The binder covers a mixed surface of antibiotic biosynthesis monooxygenase, where strands run beside short helical stretches and their connecting loops. This patch offers charged side chains, nonpolar groups and exposed backbone to the binder, a nanobody (VHH) of 112 residues. Structures and binding outcomes alike come from computation, and none has been measured experimentally.

The target sequence is: MNKPTQTAKPYYRIDSFLVPVAARTEFLARVHETHAVLRQQDGFRQDFIVEQHLDEAKLTIVTVAEWDNEDVVANARKQVQVLHAKNNFDPQQFFARLGIKAEMGNYRPVAE

The starting nanobody sequence is: EVQLVESGGGLVQAGGSLRLSCVASGIDISRYLLAWYRQPPGNERDWVATIMPGGISYADSVKGRFTVSRDNAKNTLYLQMNSLEPEDTATYYCWDNFHDIWGQGTLVTVSS

Modelled complex:
């Protein structure tokens, strides 16, 4: 067994969604489906799916996926594309129909 | 202030090619879902193509002929249009999902 200390810094995909409350259940079903695929990919570490209600009409959902490095994320994106094609799913039409706004980004840990 | 400015439209013969540009200011396009739409004369806007972190998709009518790409250093979205047909005649717009902002459009006319 290797020593438990890993010096390789992880890589993060963090997405933020502004979601109408009426769309919450349907949106989260898609998020869980996508994250089930991510959890099966080589180099996946962990994920978090969190929410904050802004008012009666809207909430924010943030999704976090932690990876071993940037290189493994490219294959994970391809597997999500395969899932979308299999399900005849188009994120643009989905977001437009439900009124969802998305901001997506890749992040590295803060240097010490 | 977020702005999108399209350019590259013009008159082209059927079978020809054009590349459209959408220059963004006030946002980092690498974080957002961006799309090309087109509006044929006297008709509604039709979706053409989408690019976001993790995916690219196309309307069936343009698959294999149009390619969307981006240059993050120039903060610019592109639409490469090949094998143009008279039915591709339209004003082309770029759109940003998160900010719900459209460019002014650029006219493409394809003559037979």
């Amino acid at each position: 067994m290797n020593k438990p200390t890993q010096t390789a810094k992880p890589y993060y995909r963090i997405d933020s969604f502004l979601v109408p409350v009426a769309a919450r259940t349907e949106f989260l079903a898609r998020v869980h489906e996508t994250h089930a695929v991510l959890r099966q990919q080589d180099g996946f570490r962990q994920d978090f799916i969190v929410e904050q209600h802004l008012d009666e009409a809207k909430l924010t959902i943030v999704t976090v996926a932690e990876w071993d490095n940037e290189d493994v994320v490219a294959n994970a994106r391809k597997q999500v594309q395969v899932l979308h094609a299999k399900n005849n799913f188009d994120p643009q039409q989905f977001f437009a129909r439900l009124g969802i706004k998305a901001e997506m980004g890749n992040y590295r840990p803060v240097a010490e | 202030e977020v702005q999108l400015v399209e350019s590259g439209g013009g008159l082209v013969q059927a079978g020809g090619s054009l590349r459209l540009s959408c220059v963004a200011s006030g946002i980092d396009i690498s974080r957002y879902l961006l799309a090309w739409y087109r509006q044929p004369p006297g008709n509604e806007r039709d979706w053409v193509a989408t690019i976001m972190p993790g995916g690219i998709s196309y309307a069936d009518s343009v698959k294999g002929r149009f390619t969307v790409s981006r240059d993050n250093a120039k903060n610019t979205l592109y639409l490469q249009m090949n094998s143009l047909e008279p039915e591709d005649t339209a004003t082309y717009y770029c759109w940003d999902n998160f900010h719900d902002i459209w460019g002014q459009g650029t006219l493409v006319t394809v003559s037979s």

Residues are numbered sequentially along each chain, without an antibody numbering scheme. Each variant makes one substitution in the running best, initially the starting design, and is compared with it.

The first variant, Ser57Asp in CDR2, is predicted to impair binding. The nanobody's serine forms a hydrogen bond with Asp90, in a loop of the target. Aspartate replaces that hydroxyl with a carboxylate, bringing like charges close together. The lost bond and the repulsion probably both contribute, and Ser57 stays.

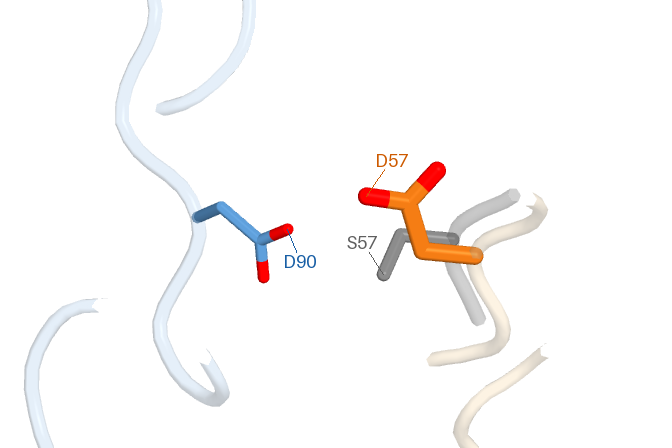
Ser57Asp beside target Asp90, with the old side chain in gray, the new one in orange and target residues in blue, as in all the close-ups. Each close-up shows one of several predicted models, with close polar atoms joined by dashes; a bond that most other predictions lack is treated as absent in the text.

Thr50Pro, also in CDR2, is predicted to be harmful. Threonine rests against the target's helical Gln92, which proline scarcely reaches. Elsewhere, the nanobody's Tyr37 loses its hydrogen bond to Gln92, Met52 leaves target Met104, and the Pro53 backbone loses its bond to target Arg13. New packing of Trp47 on target Gln93 and of Ser57 on target Asp90 does not compensate. Such scattered changes suggest that proline, with its constrained backbone and missing amide hydrogen, shifts how CDR2 sits.

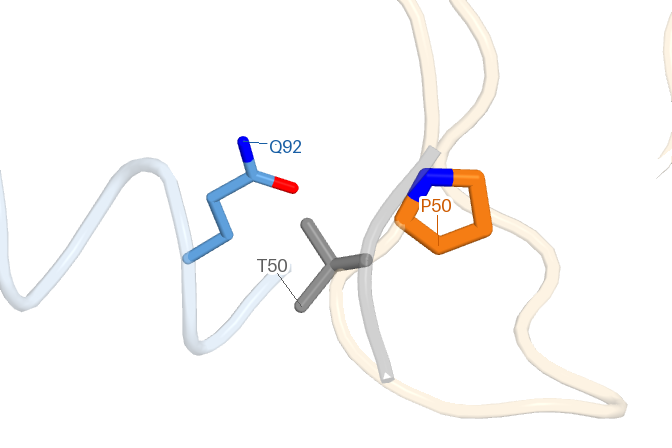
Thr50Pro, shown with target Gln92.

Further along CDR2, Met52Glu is predicted to impair binding severely. Methionine lies against the target's Pro91 and Met104, a nonpolar pair well suited to its flexible, greasy side chain. With glutamate, the nanobody can no longer be placed on the target with confidence. A likely reason is the cost of stripping water from a charged group to set it among nonpolar neighbours.

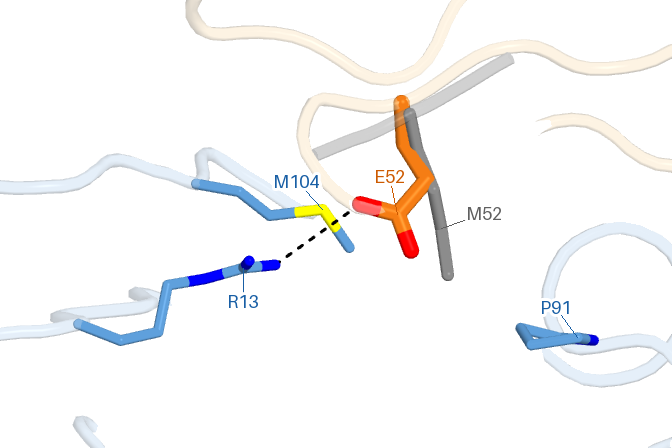
Met52Glu with target Arg13, Pro91 and Met104.

In CDR3, the substitution Asn97Gly is predicted to be very harmful. The nanobody's asparagine hydrogen-bonds to the backbone of target Ile100 and Ala102, where a loop leads into a strand. Glycine has no side chain to offer these groups and also makes a loop more flexible. No reliable model of the complex emerges, which suggests that the asparagine helps to locate CDR3.

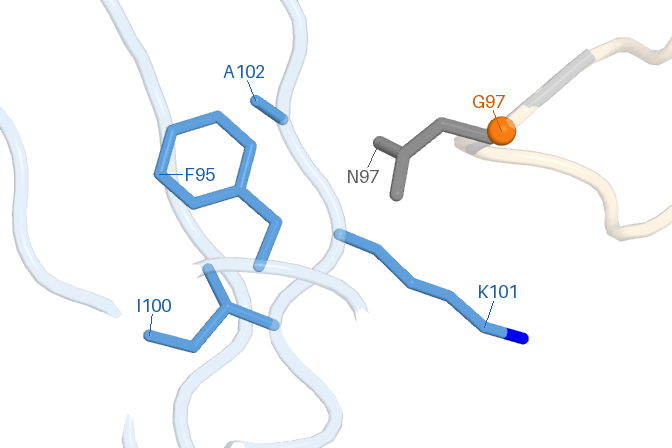
Asn97Gly laid onto the earlier design's pose, with target Phe95, Ile100, Lys101 and Ala102.

For Arg31Ala in CDR1, the prediction is a large impairment of binding. The arginine lies along target Glu103, forms a salt bridge with it and hydrogen-bonds to target Tyr107, while its backbone pairs with that of target Met104. Alanine could in principle keep the backbone bond, but it has neither the reach nor the charge for the rest. The binding mode becomes uncertain, pointing to the side chain as an anchor.

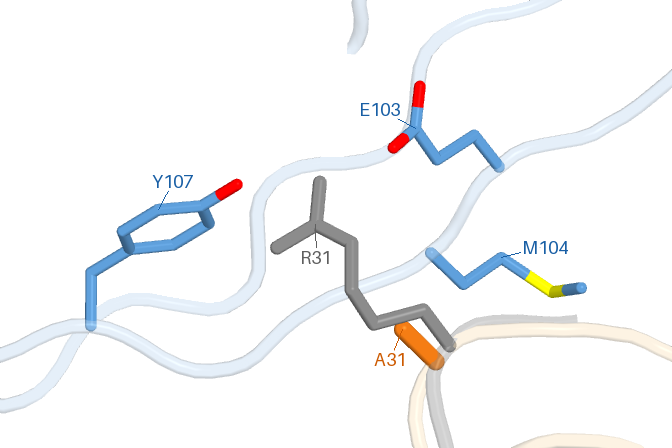
Arg31Ala superimposed on the earlier design's pose, with target Glu103, Met104 and Tyr107.

Asn97Phe is predicted to do great harm to binding. It exchanges the small amide that bonds to the backbone of target Ile100 and Ala102 for a bulky ring that cannot make those bonds, and the model settles on no trustworthy arrangement. Since glycine and phenylalanine fare alike despite their very different sizes, the missing hydrogen bonds are the simplest shared explanation. The starting design remains the running best.

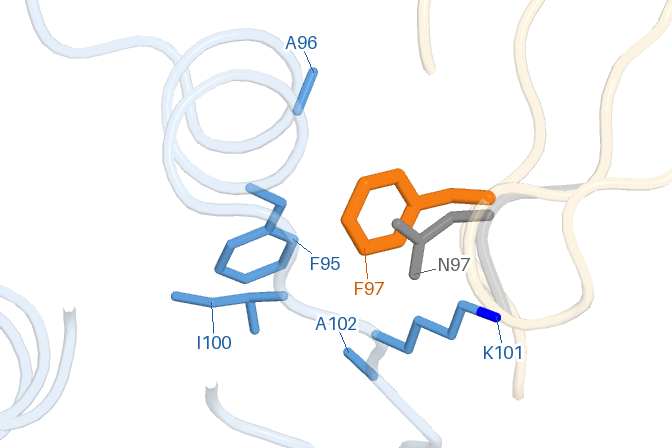
Asn97Phe placed on the earlier design's pose, with target Phe95, Ala96, Ile100, Lys101 and Ala102.

The next variant, Thr50Ala, is predicted to improve binding. Alanine still packs against target Gln92, so the threonine's hydroxyl and branching appear unnecessary. The nanobody's framework residue Trp47 gains a hydrogen bond to Gln92 and a contact with Gln93, although the latter also appears with proline and cannot alone account for the gain. A smaller side chain may let this helix settle against the nanobody without the backbone constraints of proline. Ala50 is carried forward in the new running best.

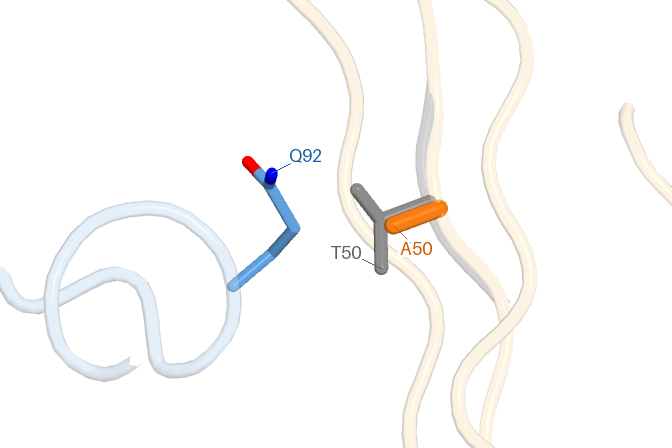
Thr50Ala next to target Gln92.

Tried again with Ala50 in place, Asn97Gly is still predicted to be very harmful. The side chain that bonds to the target backbone at Ile100 and Ala102 is gone, and once more the complex cannot be modelled with confidence. The gain in CDR2 does not appear to make this CDR3 contact dispensable.

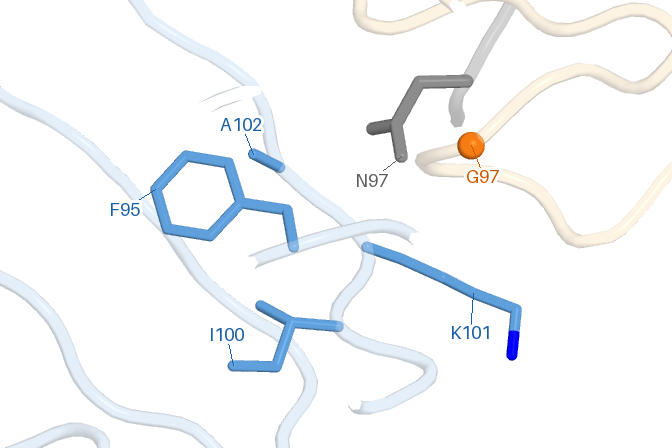
Asn97Gly with target Phe95, Ile100, Lys101 and Ala102.

Arg31Ser is predicted to impair binding greatly. Serine keeps the backbone pairing with target Met104 and adds another hydrogen bond to that residue's backbone. It gives up the packing and salt bridge with Glu103, however, along with the bond to Tyr107. A short polar residue can evidently hold on to the strand in the model, but seems unable to replace arginine's length and charge.

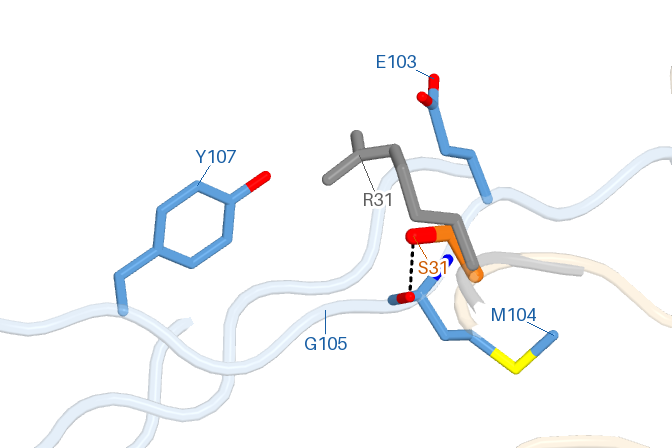
Arg31Ser with target Glu103, Met104, Gly105 and Tyr107.

At the adjacent CDR1 position, Ser30Tyr is predicted to be harmless, leaving binding about the same. Serine only grazes target Met104, and tyrosine finds no consistent partner on the target. The position seems to lie at the margin of the interface, where extra bulk has little effect. The running best keeps Ser30.

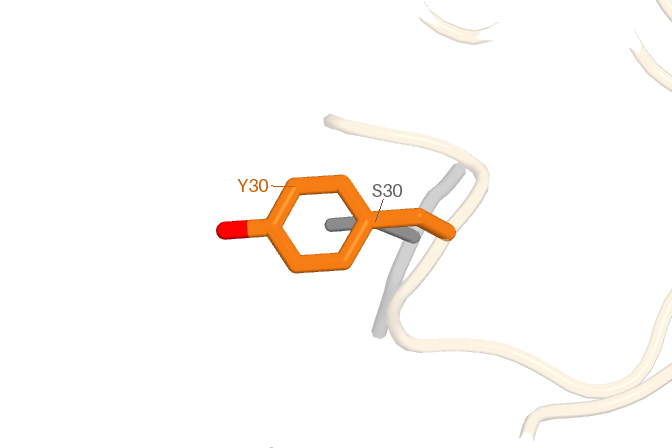
Ser30Tyr, with no target residue close enough to be drawn.

A severe impairment of binding is predicted for Leu33Thr. This CDR1 leucine packs against Gln92 and Phe95 on the target's helix. Threonine is shorter, more polar and branched closer to the backbone, and the variant yields no dependable docked structure. It probably cannot fill the space that leucine occupies, so Leu33 is retained.

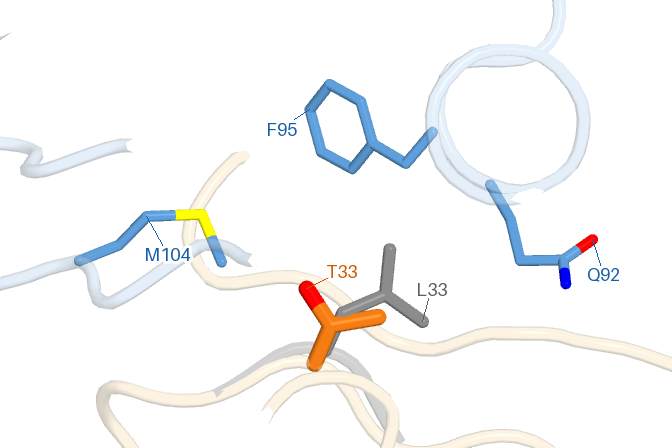
Leu33Thr overlaid on the earlier design's pose, with target Gln92, Phe95 and Met104.

Gly54Asp, in CDR2, is predicted to be helpful. Glycine contributes only a backbone hydrogen bond to target Gln81. Aspartate preserves it, packs against the target's helical Arg77, and forms salt bridges with both Arg77 and the strand residue Arg13. These gains appear to outweigh the loss of the hydrogen bonds from nanobody Trp47 to Gln92 and from the Pro53 backbone to Arg13. The side chain that meets a like charge at position 57 here finds opposite ones, and Asp54 joins Ala50 in the running best.

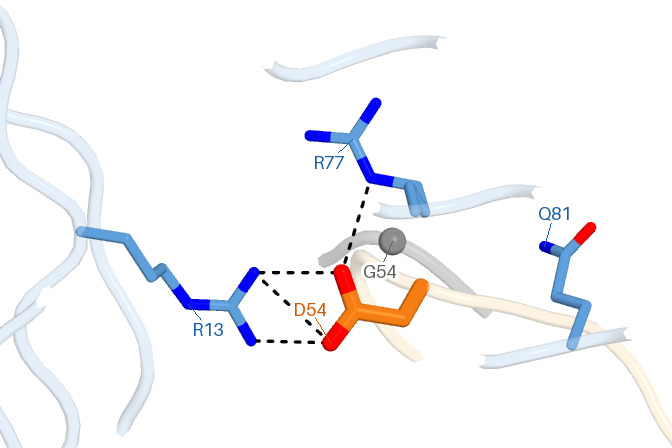
Gly54Asp with target Arg13, Arg77 and Gln81.

One residue along, Gly55Asn is predicted to improve binding further. Glycine makes only glancing contact with target Gln81, whereas asparagine packs against target Pro91. In addition, the nanobody's Met52 now reaches Gln92, and Arg31 gains a further hydrogen bond to the backbone of Met104. The benefit may come from the added contact surface or from a slightly better seating of the whole nanobody. The running best now carries Ala50, Asp54 and Asn55.

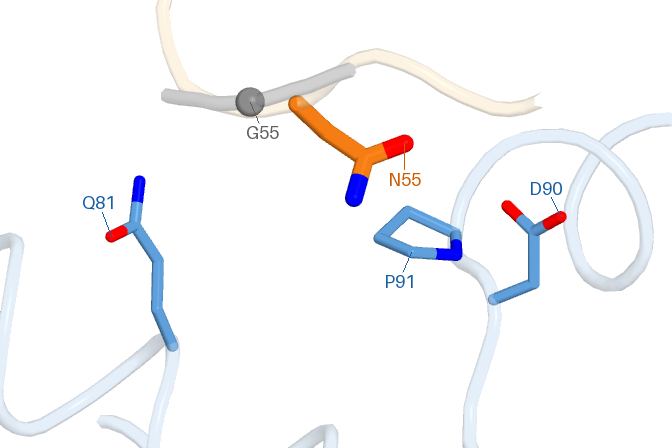
Gly55Asn with target Gln81, Asp90 and Pro91.

The variant Asp54Phe is predicted to be very harmful. Phenylalanine keeps the packing on target Arg77 and the backbone bond to Gln81, but forfeits the salt bridges to Arg13 and Arg77. Aromatic rings can pair favourably with arginine, yet here a ring appears to be a poor substitute for a negative charge.

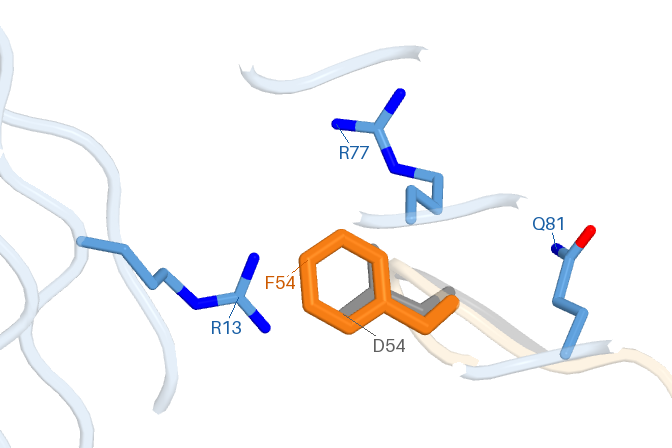
Asp54Phe with target Arg13, Arg77 and Gln81.

With Asp54Thr, binding is predicted to be impaired, though less than with phenylalanine. Threonine also retains the contacts with target Arg77 and Gln81 while losing the salt bridges, which supports charge as the main asset of Asp54. The contacts do not explain the milder penalty, although a small polar group may suit this charged site better than a large ring. Asp54 stays.

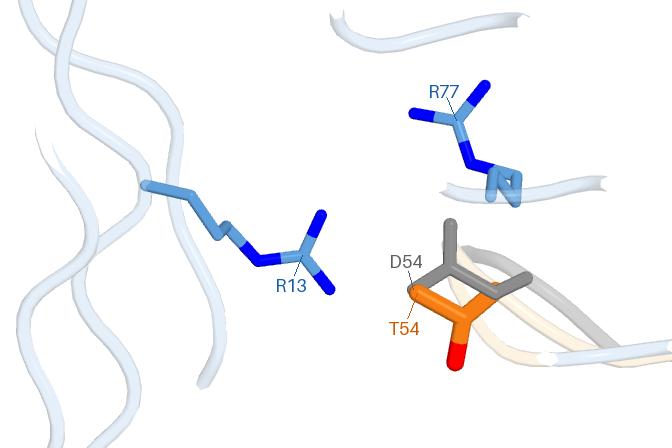
Asp54Thr with target Arg13 and Arg77.

Back in CDR1, Arg31Ile is predicted to impair binding heavily. Isoleucine maintains the backbone pairing with target Met104 and packs against that residue, but loses arginine's contacts with Glu103 and Tyr107 and its extra bond to the Met104 backbone. The salt bridge from nanobody Asp54 to target Arg77 also disappears. Alanine, serine and isoleucine all lack a long, positively charged side chain, the probable common cause of their large predicted losses.

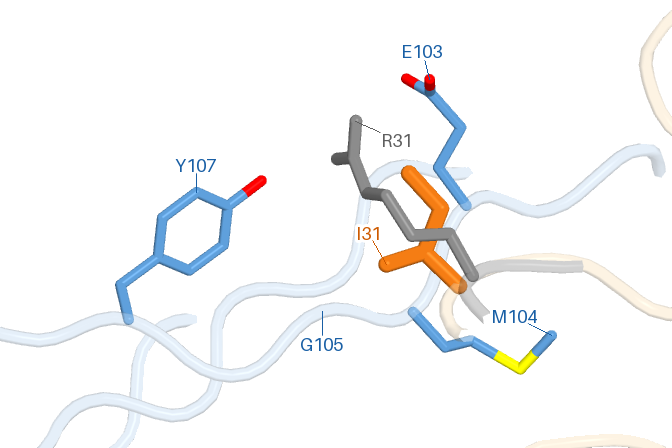
Arg31Ile with target Glu103, Met104, Gly105 and Tyr107.

The CDR3 substitution Phe98Tyr is predicted to be harmless, with no clear gain either. Both rings lie against the target strand at Lys101, Ala102 and Glu103, and the added hydroxyl makes no new hydrogen bond with the target. Their shared flat surface is presumably what counts. The running best keeps Phe98.

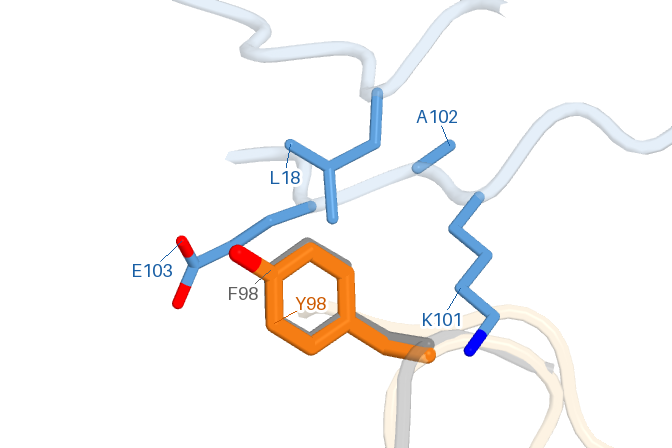
Phe98Tyr with target Leu18, Lys101, Ala102 and Glu103.

Tyr32Phe, in CDR1, is predicted to leave binding essentially unchanged. The ring still packs on target Glu103, but the hydrogen bond to that residue goes with the hydroxyl, and nanobody Arg31 loses its extra bond to the Met104 backbone. Neither bond seems to add much, perhaps because Glu103 remains paired with Arg31. Tyr32 is retained.

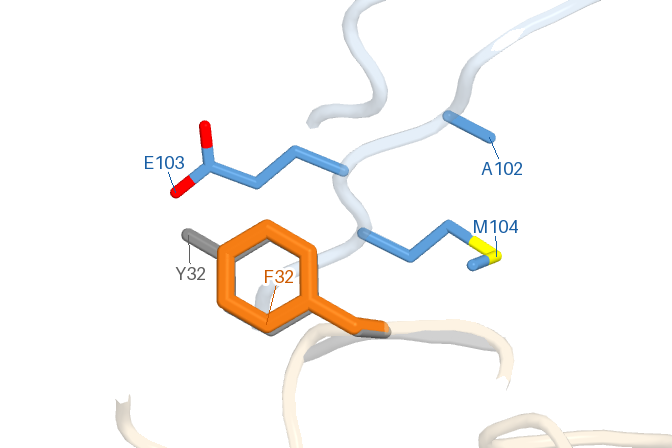
Tyr32Phe with target Ala102, Glu103 and Met104.

The best design overall combines Thr50Ala, Gly54Asp and Gly55Asn, all in CDR2. It is predicted to bind far better than the starting nanobody, and its interface is modelled with confidence.

Its sequence is: EVQLVESGGGLVQAGGSLRLSCVASGIDISRYLLAWYRQPPGNERDWVAAIMPDNISYADSVKGRFTVSRDNAKNTLYLQMNSLEPEDTATYYCWDNFHDIWGQGTLVTVSS

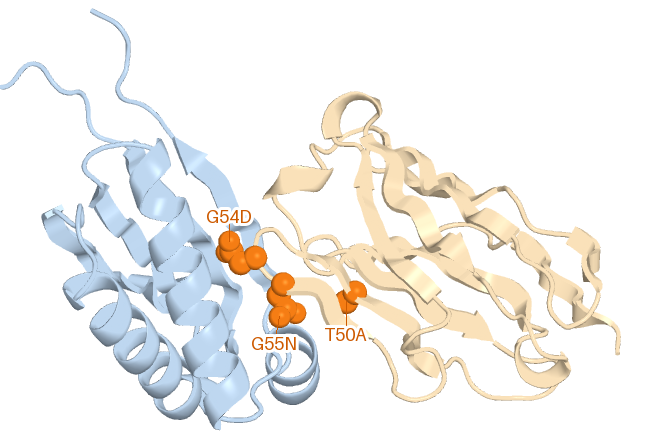
The whole final complex, with the target in pale blue, the nanobody in pale orange and the side chains that differ from the start as orange spheres.

The predictions favour a binder that answers each part of this surface with matching chemistry. Along the target's strand, they favour a long, positive Arg31 for Glu103 and Tyr107, and the amide of Asn97 for the backbone of Ile100 and Ala102. Aromatic rings at binder positions 32 and 98 lie on the same strand, with phenylalanine and tyrosine about equally suitable, while position 30 tolerates bulk without benefit. Around the target's Pro91, Gln92, Phe95 and Met104, the preference is for nonpolar Leu33 and Met52, a small alanine at 50, and asparagine over glycine at 55. The target's Arg13 and Arg77 call for a negative charge at binder position 54, whereas its Asp90 is better met by the neutral hydroxyl of Ser57.

The predictions argue against a negative charge at binder positions 52 or 57, proline at 50, and a short polar residue at 33. They also disfavour giving up the charge at 31 or 54, or the hydrogen-bonding side chain at 97.